A tyrosine sits between two prolines in a loop of SecB, the Peptococcus preprotein translocase subunit that was our target. That loop, a strand and a short stretch of helix made up the site facing our binder, a nanobody.

The target sequence: MAGIEFHNYHLNEISYIRNNNFDPSEGTITLDIKPSVDLKYNDKSKEDKALVNFDLILGSLEDPKAAFQVVLKMTAHFSYNKDESDGRSFEQYLLENATAILYSYMRPMVSDIIMRANEFPNYILPVLNVTALLEEGNKE

The starting nanobody: QVQLQESGGGLVQPGGSLRLSCAASGDVFSIYMMGWYRQSPGKQRELVATIDTGNIALHVYSVKGRFTISRENAKNAWYLQMNSLKPEDTGVYYCHAVDKDLRESWGQGTQVTVSS

Folding the sequences together gives this model.
């Protein structure tokens, strides 16, 4: 946190779509979670300001075990505090700390959307190490 | 207040299958979320899958289509069926529970090794 400053975010997409292929006889709703991050810097130094595009896809529209798909896409603005850095680069702070901040906003949004759909029980996304999930996705 | 015991780990060849089991005892009625985490050497413990009392299961994308979490309320147990195992799945697997007061419980871990 001290190495970066969060300014604000805005949503590019917030959606809930019921999966028409869902088979309720399964007894369990199965959702896959896929985060992704894209970084855009304001200059070539990569040490000043950045936009973080953080997308989260929960569930599926094709898997008969998934009752729905939720998509959240957001853009957030961060500044680097190099003098407050503990030896980590701006990019490390963005991939580790910024994603944790943004995920904390997404958790209540997911719960709100599912609750508003008024079909399934309230659901709260677990606390996740988002950086670890991004590293696994990058290898594939 | 909740005690967790894992079983079912072992050594398996790539492409093989294992089924992990977690049995809960103690104040089991307070549990609202059950799960599996894994830790590879030199890495942080990471989520694999969860299932809540509403029967909503969440899997991380890296195990999509290969792993399935399930639960059996009558036995206070949950399971991780692991198919199409890869060397990257090697690690210590921990069962995990969260109660309604957000207290966490962890098992001692069971080793899964995927090696030719």
């Amino acid at each position: 946190m001290a190495g970066i400053e969060f300014h604000n975010y805005h949503l590019n997409e917030i959606s809930y779509i019921r999966n028409n292929n869902f088979d309720p006889s399964e007894g369990t709703i199965t959702l896959d979670i896929k985060p992704s991050v894209d970084l855009k810097y304001n200059d070539k130094s990569k040490e000043d300001k950045a936009l973080v595009n953080f997308d989260l896809i929960l569930g599926s529209l094709e898997d008969p075990k998934a009752a729905f798909q939720v998509v959240l896409k957001m853009t957030a603005h961060f500044s680097y505090n190099k003098d407050e850095s503990d030896g980590r680069s701006f990019e490390q702070y963005l991939l580790e700390n910024a994603t944790a901040i943004l995920y904390s906003y997404m958790r209540p949004m997911v719960s709100d959307i599912i609750m508003r759909a008024n079909e399934f029980p309230n659901y709260i996304l677990p606390v996740l190490n988002v950086t670890a999930l991004l590293e696994e996705g990058n290898k594939e | 207040q909740v005690q967790l015991q894992e079983s079912g780990g072992g050594l398996v060849q790539p492409g093989g299958s294992l089924r992990l089991s977690c049995a809960a005892s103690g104040d089991v009625f307070s549990i609202y979320m059950m799960g599996w985490y894994r830790q590879s050497p030199g890495k942080q413990r990471e989520l694999v899958a969860t299932i809540d009392t509403g029967n909503i299961a969440l899997h991380v994308y890296s195990v999509k289509g290969r792993f399935t979490i399930s639960r059996e309320n009558a036995k206070n147990a949950w399971y991780l069926q692991m198919n199409s195992l890869k060397p990257e799945d090697t690690g210590v697997y921990y069962c995990h529970a969260v109660d309604k007061d957000l207290r966490e419980s962890w098992g001692q871990g069971t080793q899964v090794t995927v090696s030719s």

Numbering runs sequentially along each chain, with no antibody scheme. Every structure and every change in binding came from computation, not measurement.

At the start, the nanobody's CDR2 and the framework just after it paired backbone to backbone with the target's I29, L31 and I33. CDR2 side chains met that strand and the loop around the target's Y123, while framework residues reached toward the helix.

## Mutant 1: both sides of the CDR2 turn

We began with D52L/A57Y. The binder's D52 lay against the target's Y123, and A57 made backbone hydrogen bonds to the target's I29 and L31. Introduce this pair, and what you got was a large predicted decline in binding.

Y57 kept those bonds and reached the target's T28 and T30, but L52 only grazed I124, and the binder's L58 lost the target's L125. Poorer seating against the loop may have outweighed the added contacts.

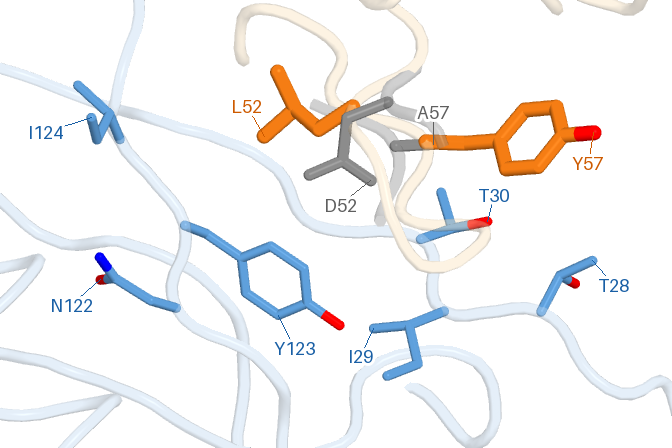
D52L/A57Y near the target's T28, T30, Y123 and I124, with old side chains gray, new ones orange and target residues blue. In every panel, a dashed line is a polar contact in that particular model; only those that persist from model to model count as bonds in the text.

## Mutant 2: a valine in CDR1

V28T changed a residue with no lasting target contact. Modeling suggested that the binder retained about the same affinity. The threonine stayed clear of the target too, which probably explains the indifference. We kept the starting design.

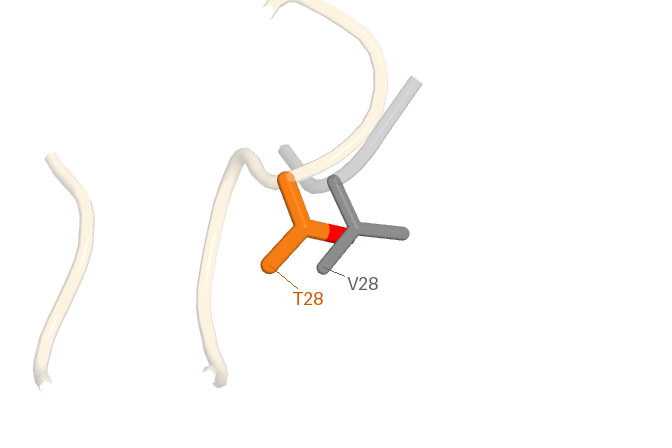
V28T, with no target residue near enough to draw.

## Mutant 3: positions 55 and 58

Next came N55K/L58Q. The binder's N55 bonded to the target's I29 through the backbone, while its L58 nestled among the target's L31, I33, L125 and P126. The pair made predicted binding much weaker.

No reliable bound arrangement emerged. A polar amide would plausibly suit that greasy pocket poorly, though this mutant could not separate the two mutations.

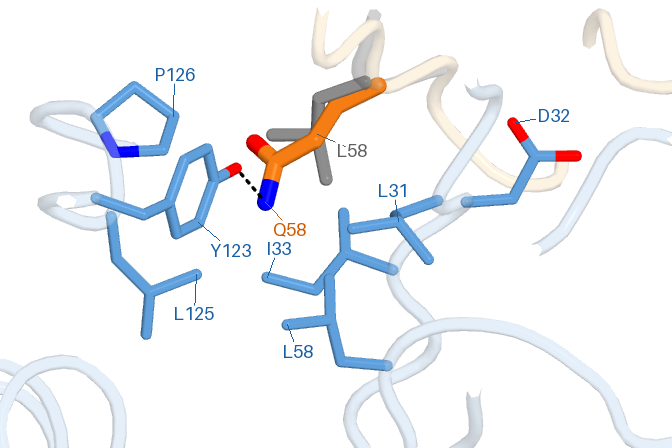
L58Q among the target's L31, I33, L125 and P126.

## Mutant 4: the CDR2 glycine

G54D replaced a glycine that just brushed the target's P121. The variant showed better predicted binding and became the best design so far.

The aspartate rested against P121, while the binder's D52 eased away from the target's Y123. A short side chain may have supplied contact that glycine could not, and aspartate is also comfortable in tight turns.

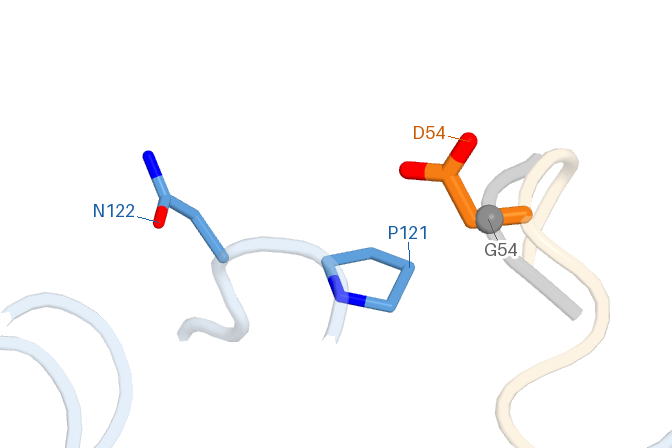
G54D beside the target's P121 and N122.

## Mutant 5: a ring at 58

With D54 in place, we tried L58F, swapping out the leucine held by the target's L31, I33, L125 and P126. What we got was a steep drop in predicted binding.

The model could not place this mutant with confidence. Phenylalanine is hydrophobic too, so the likely problem was shape: a broad, rigid ring where a branched chain had fitted.

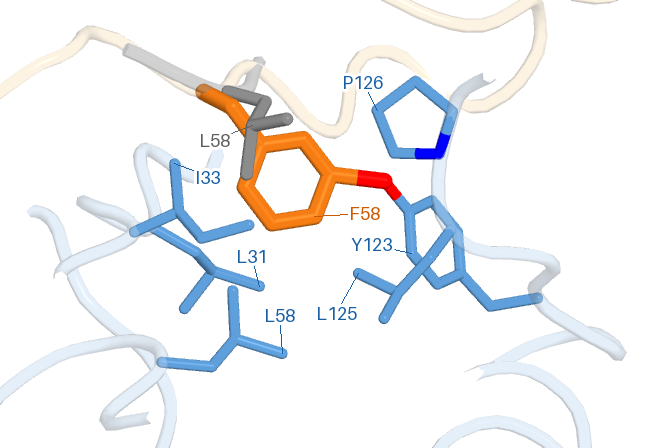
L58F with the target's L31, I33, Y123, L125 and P126.

## Mutant 6: a charge at 58

L58K replaced the same pocket-filling leucine with lysine. Modeling suggested that the binder lost much of its affinity.

Again there was no trustworthy complex. Burying a charge among nonpolar side chains is costly, and that was probably the trouble here.

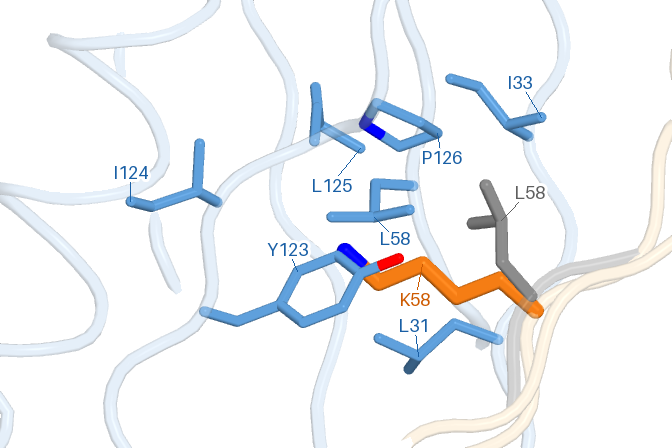
L58K laid onto the earlier design's pose, near the target's L31, I33, L125 and P126.

## Mutant 7: a tyrosine in CDR1

Y32K changed a binder residue that had no steady hold on the target. It made predicted binding stronger, so K32 joined D54 in the best design so far.

The lysine made no steady contact either, and the contacts leave this gain unexplained.

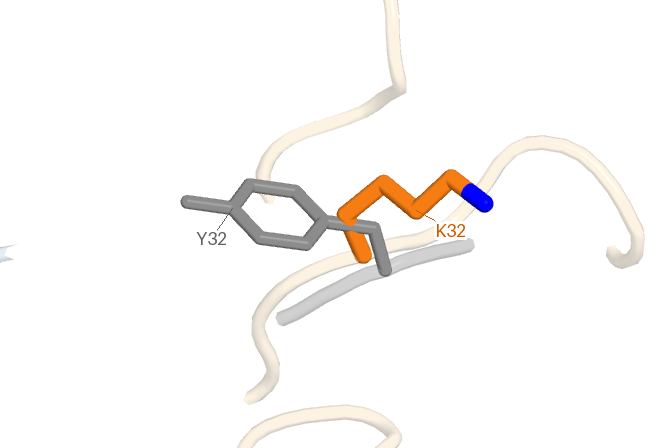
Y32K, with no target residue within drawing range.

## Mutant 8: positions 52 and 55

In D52E/N55H, the old aspartate only skimmed the target's Y123, and the asparagine made its backbone bond to I29. This variant showed far poorer predicted binding.

H55 kept the bond and E52 settled against Y123, but the binder's I56 lost the target's P121. The larger side chains may have distorted the turn, though we could not blame either alone.

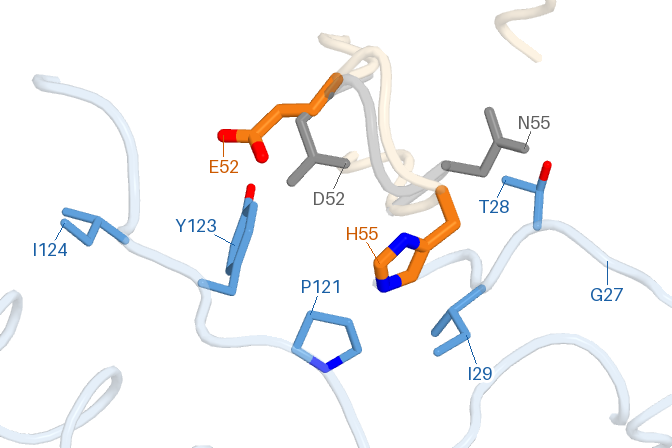
D52E/N55H near the target's T28, I29, P121 and Y123.

## Mutant 9: two hydrophobic side chains

I56K/L58Y altered the binder's I56, which lay on the target's I29, P121 and Y123, together with the leucine in the neighboring pocket. Introduce both, and the prediction was a sharp decline in binding.

No dependable pose was found. A charge on a largely nonpolar patch and a ring in the leucine's pocket were both plausible causes.

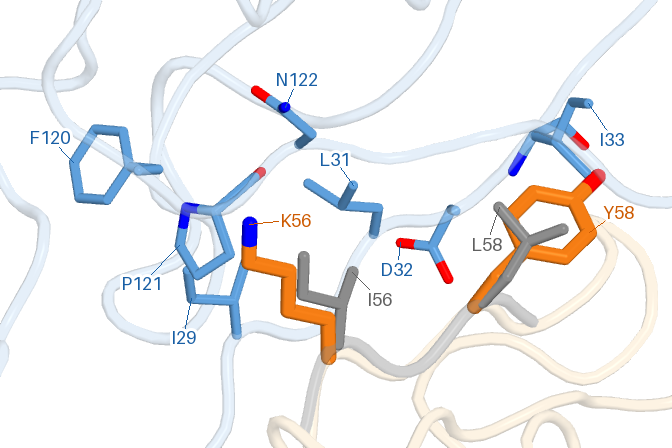
I56K/L58Y laid onto the earlier design's pose, near the target's I29, L31, I33 and P121.

## Mutant 10: an aspartate in CDR3

D101S removed a charge that had no regular partner on the target. Modeling suggested that affinity stayed about where it was.

The serine also stayed out of contact. The binder's S62 came to touch the target's E136, with no evident benefit, and we left the mutation behind.

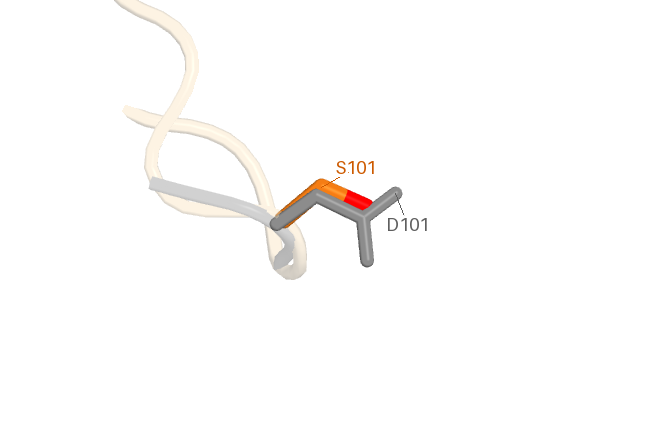
D101S, with no target residue close enough to show.

## Mutant 11: phenylalanine on a new background

L58F came up again, now alongside K32, with the leucine still seated among the target's L31, I33, L125 and P126. It made predicted binding far weaker.

As before, the complex could not be modeled confidently, which strengthened the inference that the pocket was selective about shape.

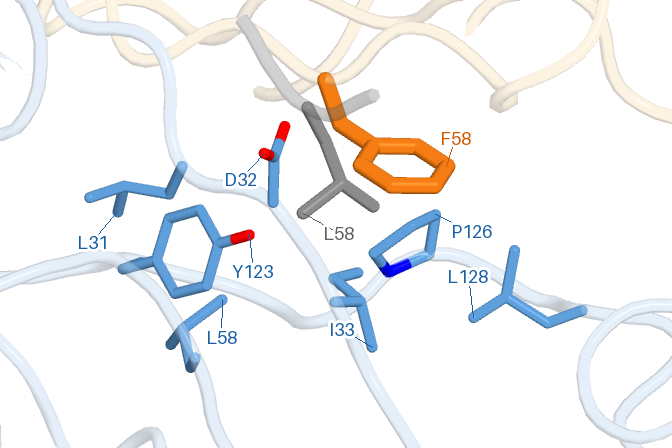
L58F beside the target's L31, I33, Y123 and P126.

## Mutant 12: neighbors in CDR2

N55K/I56T changed the asparagine bonded to the target's I29 and the isoleucine lying on I29, P121 and Y123. The variant showed poorer predicted binding.

K55 preserved the backbone bond, but T56 no longer reached P121, and the binder's L58 lost the target's L125. Thinner hydrophobic packing was a likely cause. Notice that K55 allowed a pose here, hinting that L58Q had been the bigger problem in mutant 3.

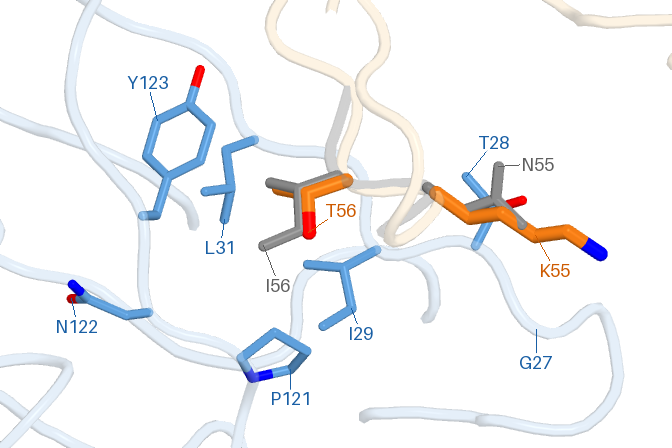
N55K/I56T near the target's I29, P121 and Y123.

## Mutant 13: glycine at 54

D54G took away the side chain resting on the target's P121. What we got was a decline in predicted binding.

Glycine hardly reached the proline. The binder's D52 regained the target's Y123, and S62 touched the target's E136 in place of the binder's E46, but these shifts apparently did not compensate. The reversal supported keeping D54.

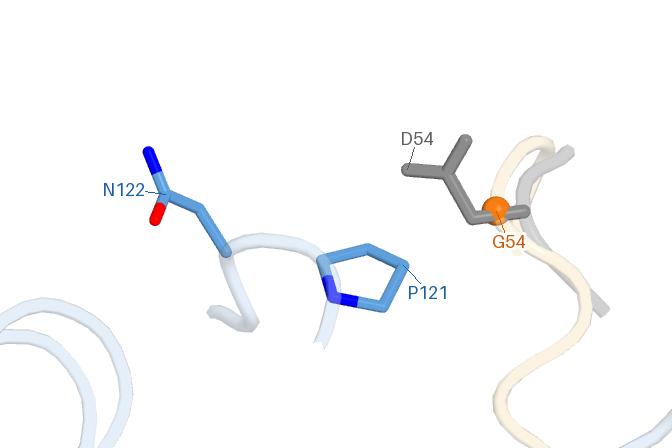
D54G next to the target's P121 and N122.

## Mutant 14: tyrosine at 54

D54Y put an aromatic ring in place of that same aspartate against the target's P121. Modeling suggested that the binder lost affinity.

Tyrosine still lay on P121, so contact alone was not enough. Aspartate's compactness, charge or fit to the turn may have mattered.

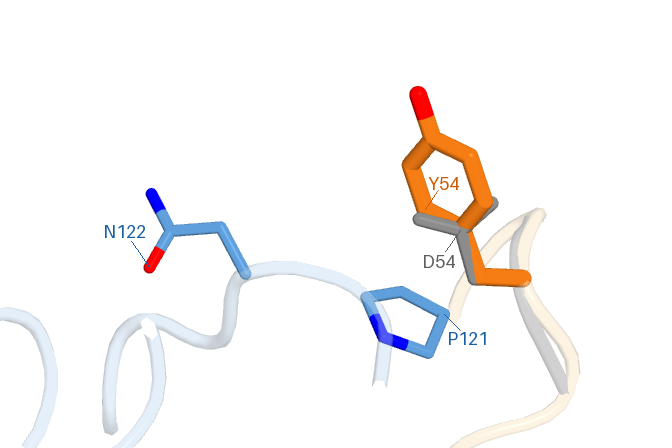
D54Y alongside the target's P121 and N122.

## Mutant 15: two leucines

T50L/N55L replaced a threonine that lightly touched the target's Y123 and P126, and the asparagine bonded to I29. The pair made predicted binding weaker.

L50 pressed on P126 and L55 kept the backbone bond. However, the binder's I56 shifted from the target's I29 to L31, and its Q44 lost a hydrogen bond to the target's N129. The added bulk may have nudged the nanobody out of position.

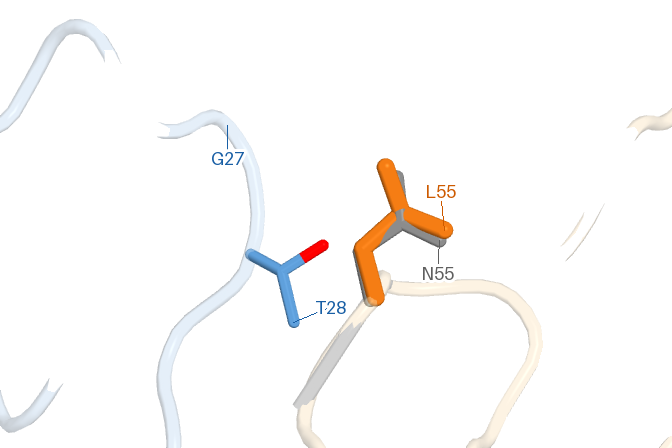
N55L near the target's G27 and T28.

## Mutant 16: CDR1 and CDR3 together

F29N/L102G replaced two hydrophobic binder residues, neither in steady contact with the target. The variant showed better predicted binding, and both mutations entered the best design so far.

Neither new residue engaged the target. An indirect effect on the loops was possible, but the contacts offered no explanation, and neither mutation was tested alone.

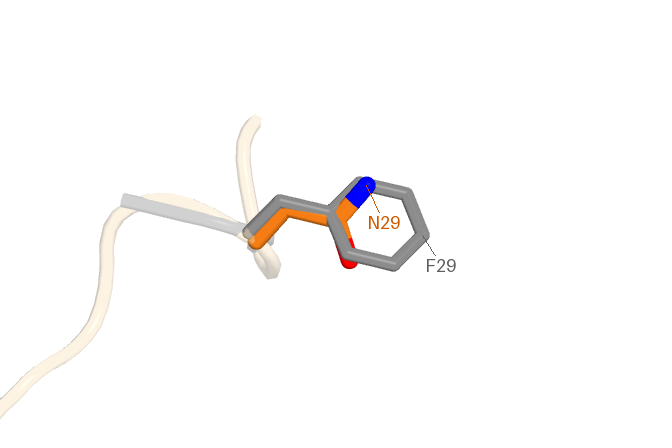
F29N, with no target residue near enough to appear.

## Mutant 17: positions 54 and 58

D54E/L58W lengthened the aspartate on the target's P121 and enlarged the leucine among the target's L31, I33, L125 and P126. Introduce these, and what you got was a large predicted loss of binding.

W58 kept the pocket contacts, reached the target's own L58 and hydrogen-bonded to Y123. Yet the binder's E54 and I56 both came away from P121. The bulky ring may have displaced CDR2, although the glutamate could have contributed. More contacts at one position did not mean a better fit.

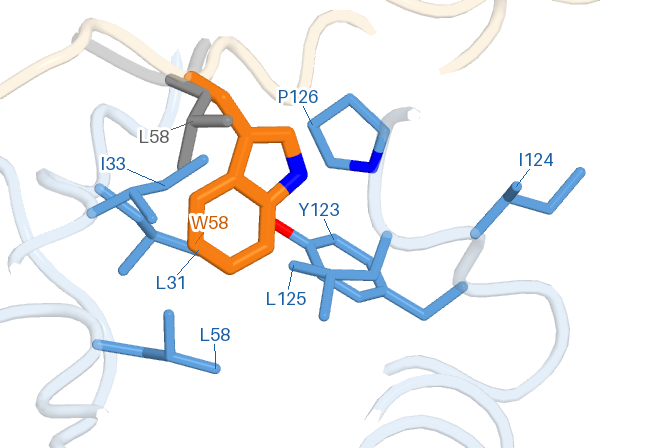
L58W among the target's L31, I33, L58, Y123, L125 and P126.

## Mutant 18: along the paired strand

A57M/H59I changed residues whose backbones bonded to the target strand, A57 at I29 and L31, and H59 at L31 and I33. Modeling suggested that the binder lost affinity.

M57 added contact with the target's T28 and T30, and I59 with its D32. But the binder's I59 and Y61 both lost their backbone bonds to the target's I33. That fraying of the strand pairing probably outweighed the additions.

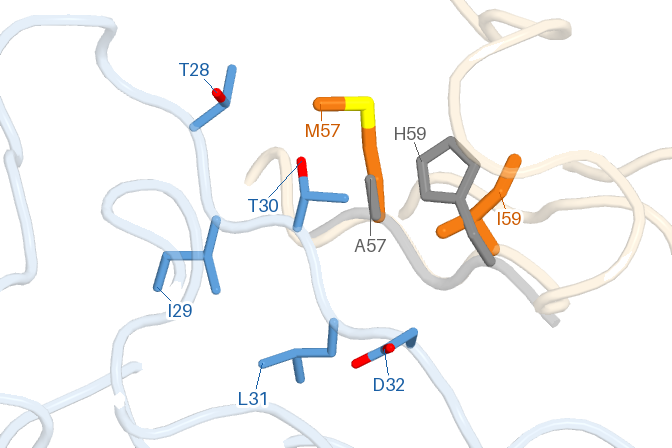
A57M/H59I along the target's T28, I29, T30, L31 and D32.

## What this target wants

The best design overall carried F29N/Y32K/G54D/L102G. It was predicted to bind far better than the start, with a confidently modeled interface.

Its sequence: QVQLQESGGGLVQPGGSLRLSCAASGDVNSIKMMGWYRQSPGKQRELVATIDTDNIALHVYSVKGRFTISRENAKNAWYLQMNSLKPEDTGVYYCHAVDKDGRESWGQGTQVTVSS

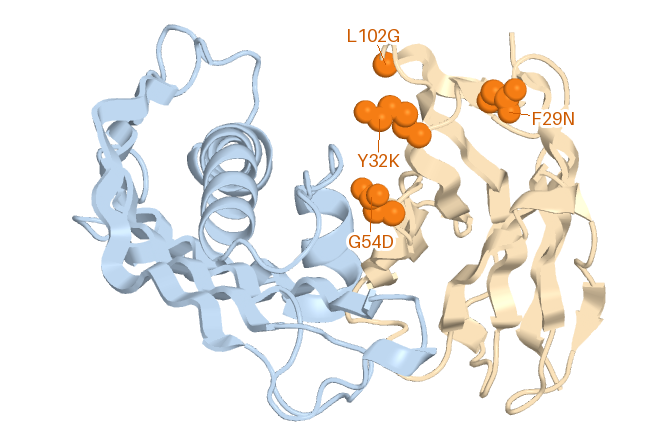
The final complex, with the target pale blue, the binder pale orange and side chains that differ from the start as orange spheres.

So what did the predictions favor? They favored intact backbone pairing from the binder's N55, A57, H59 and Y61 to the target's I29, L31 and I33. At binder position 58 they favored leucine, filling the pocket of the target's L31, I33, L125 and P126. Beside it they favored a hydrophobic I56 across the target's I29, P121 and Y123, and a compact aspartate at 54 against P121.

The framework completed the modeled interface, though we never mutated these positions. The binder's L47 and V60 gave nonpolar contact with the target's L128 and L133, and Q44 hydrogen-bonded to the target's N129. The binder's R38 and S62 offered the target's E136 a salt bridge and a hydrogen bond, despite the like charge of the binder's E46 nearby.

The predictions argued against rings or polar and charged side chains at 58, against glycine or tyrosine at 54, and against adding bulk to CDR2 at the expense of strand pairing or loop contact. They also rewarded some mutations in CDR1 and CDR3, away from the target, for reasons the contacts did not reveal.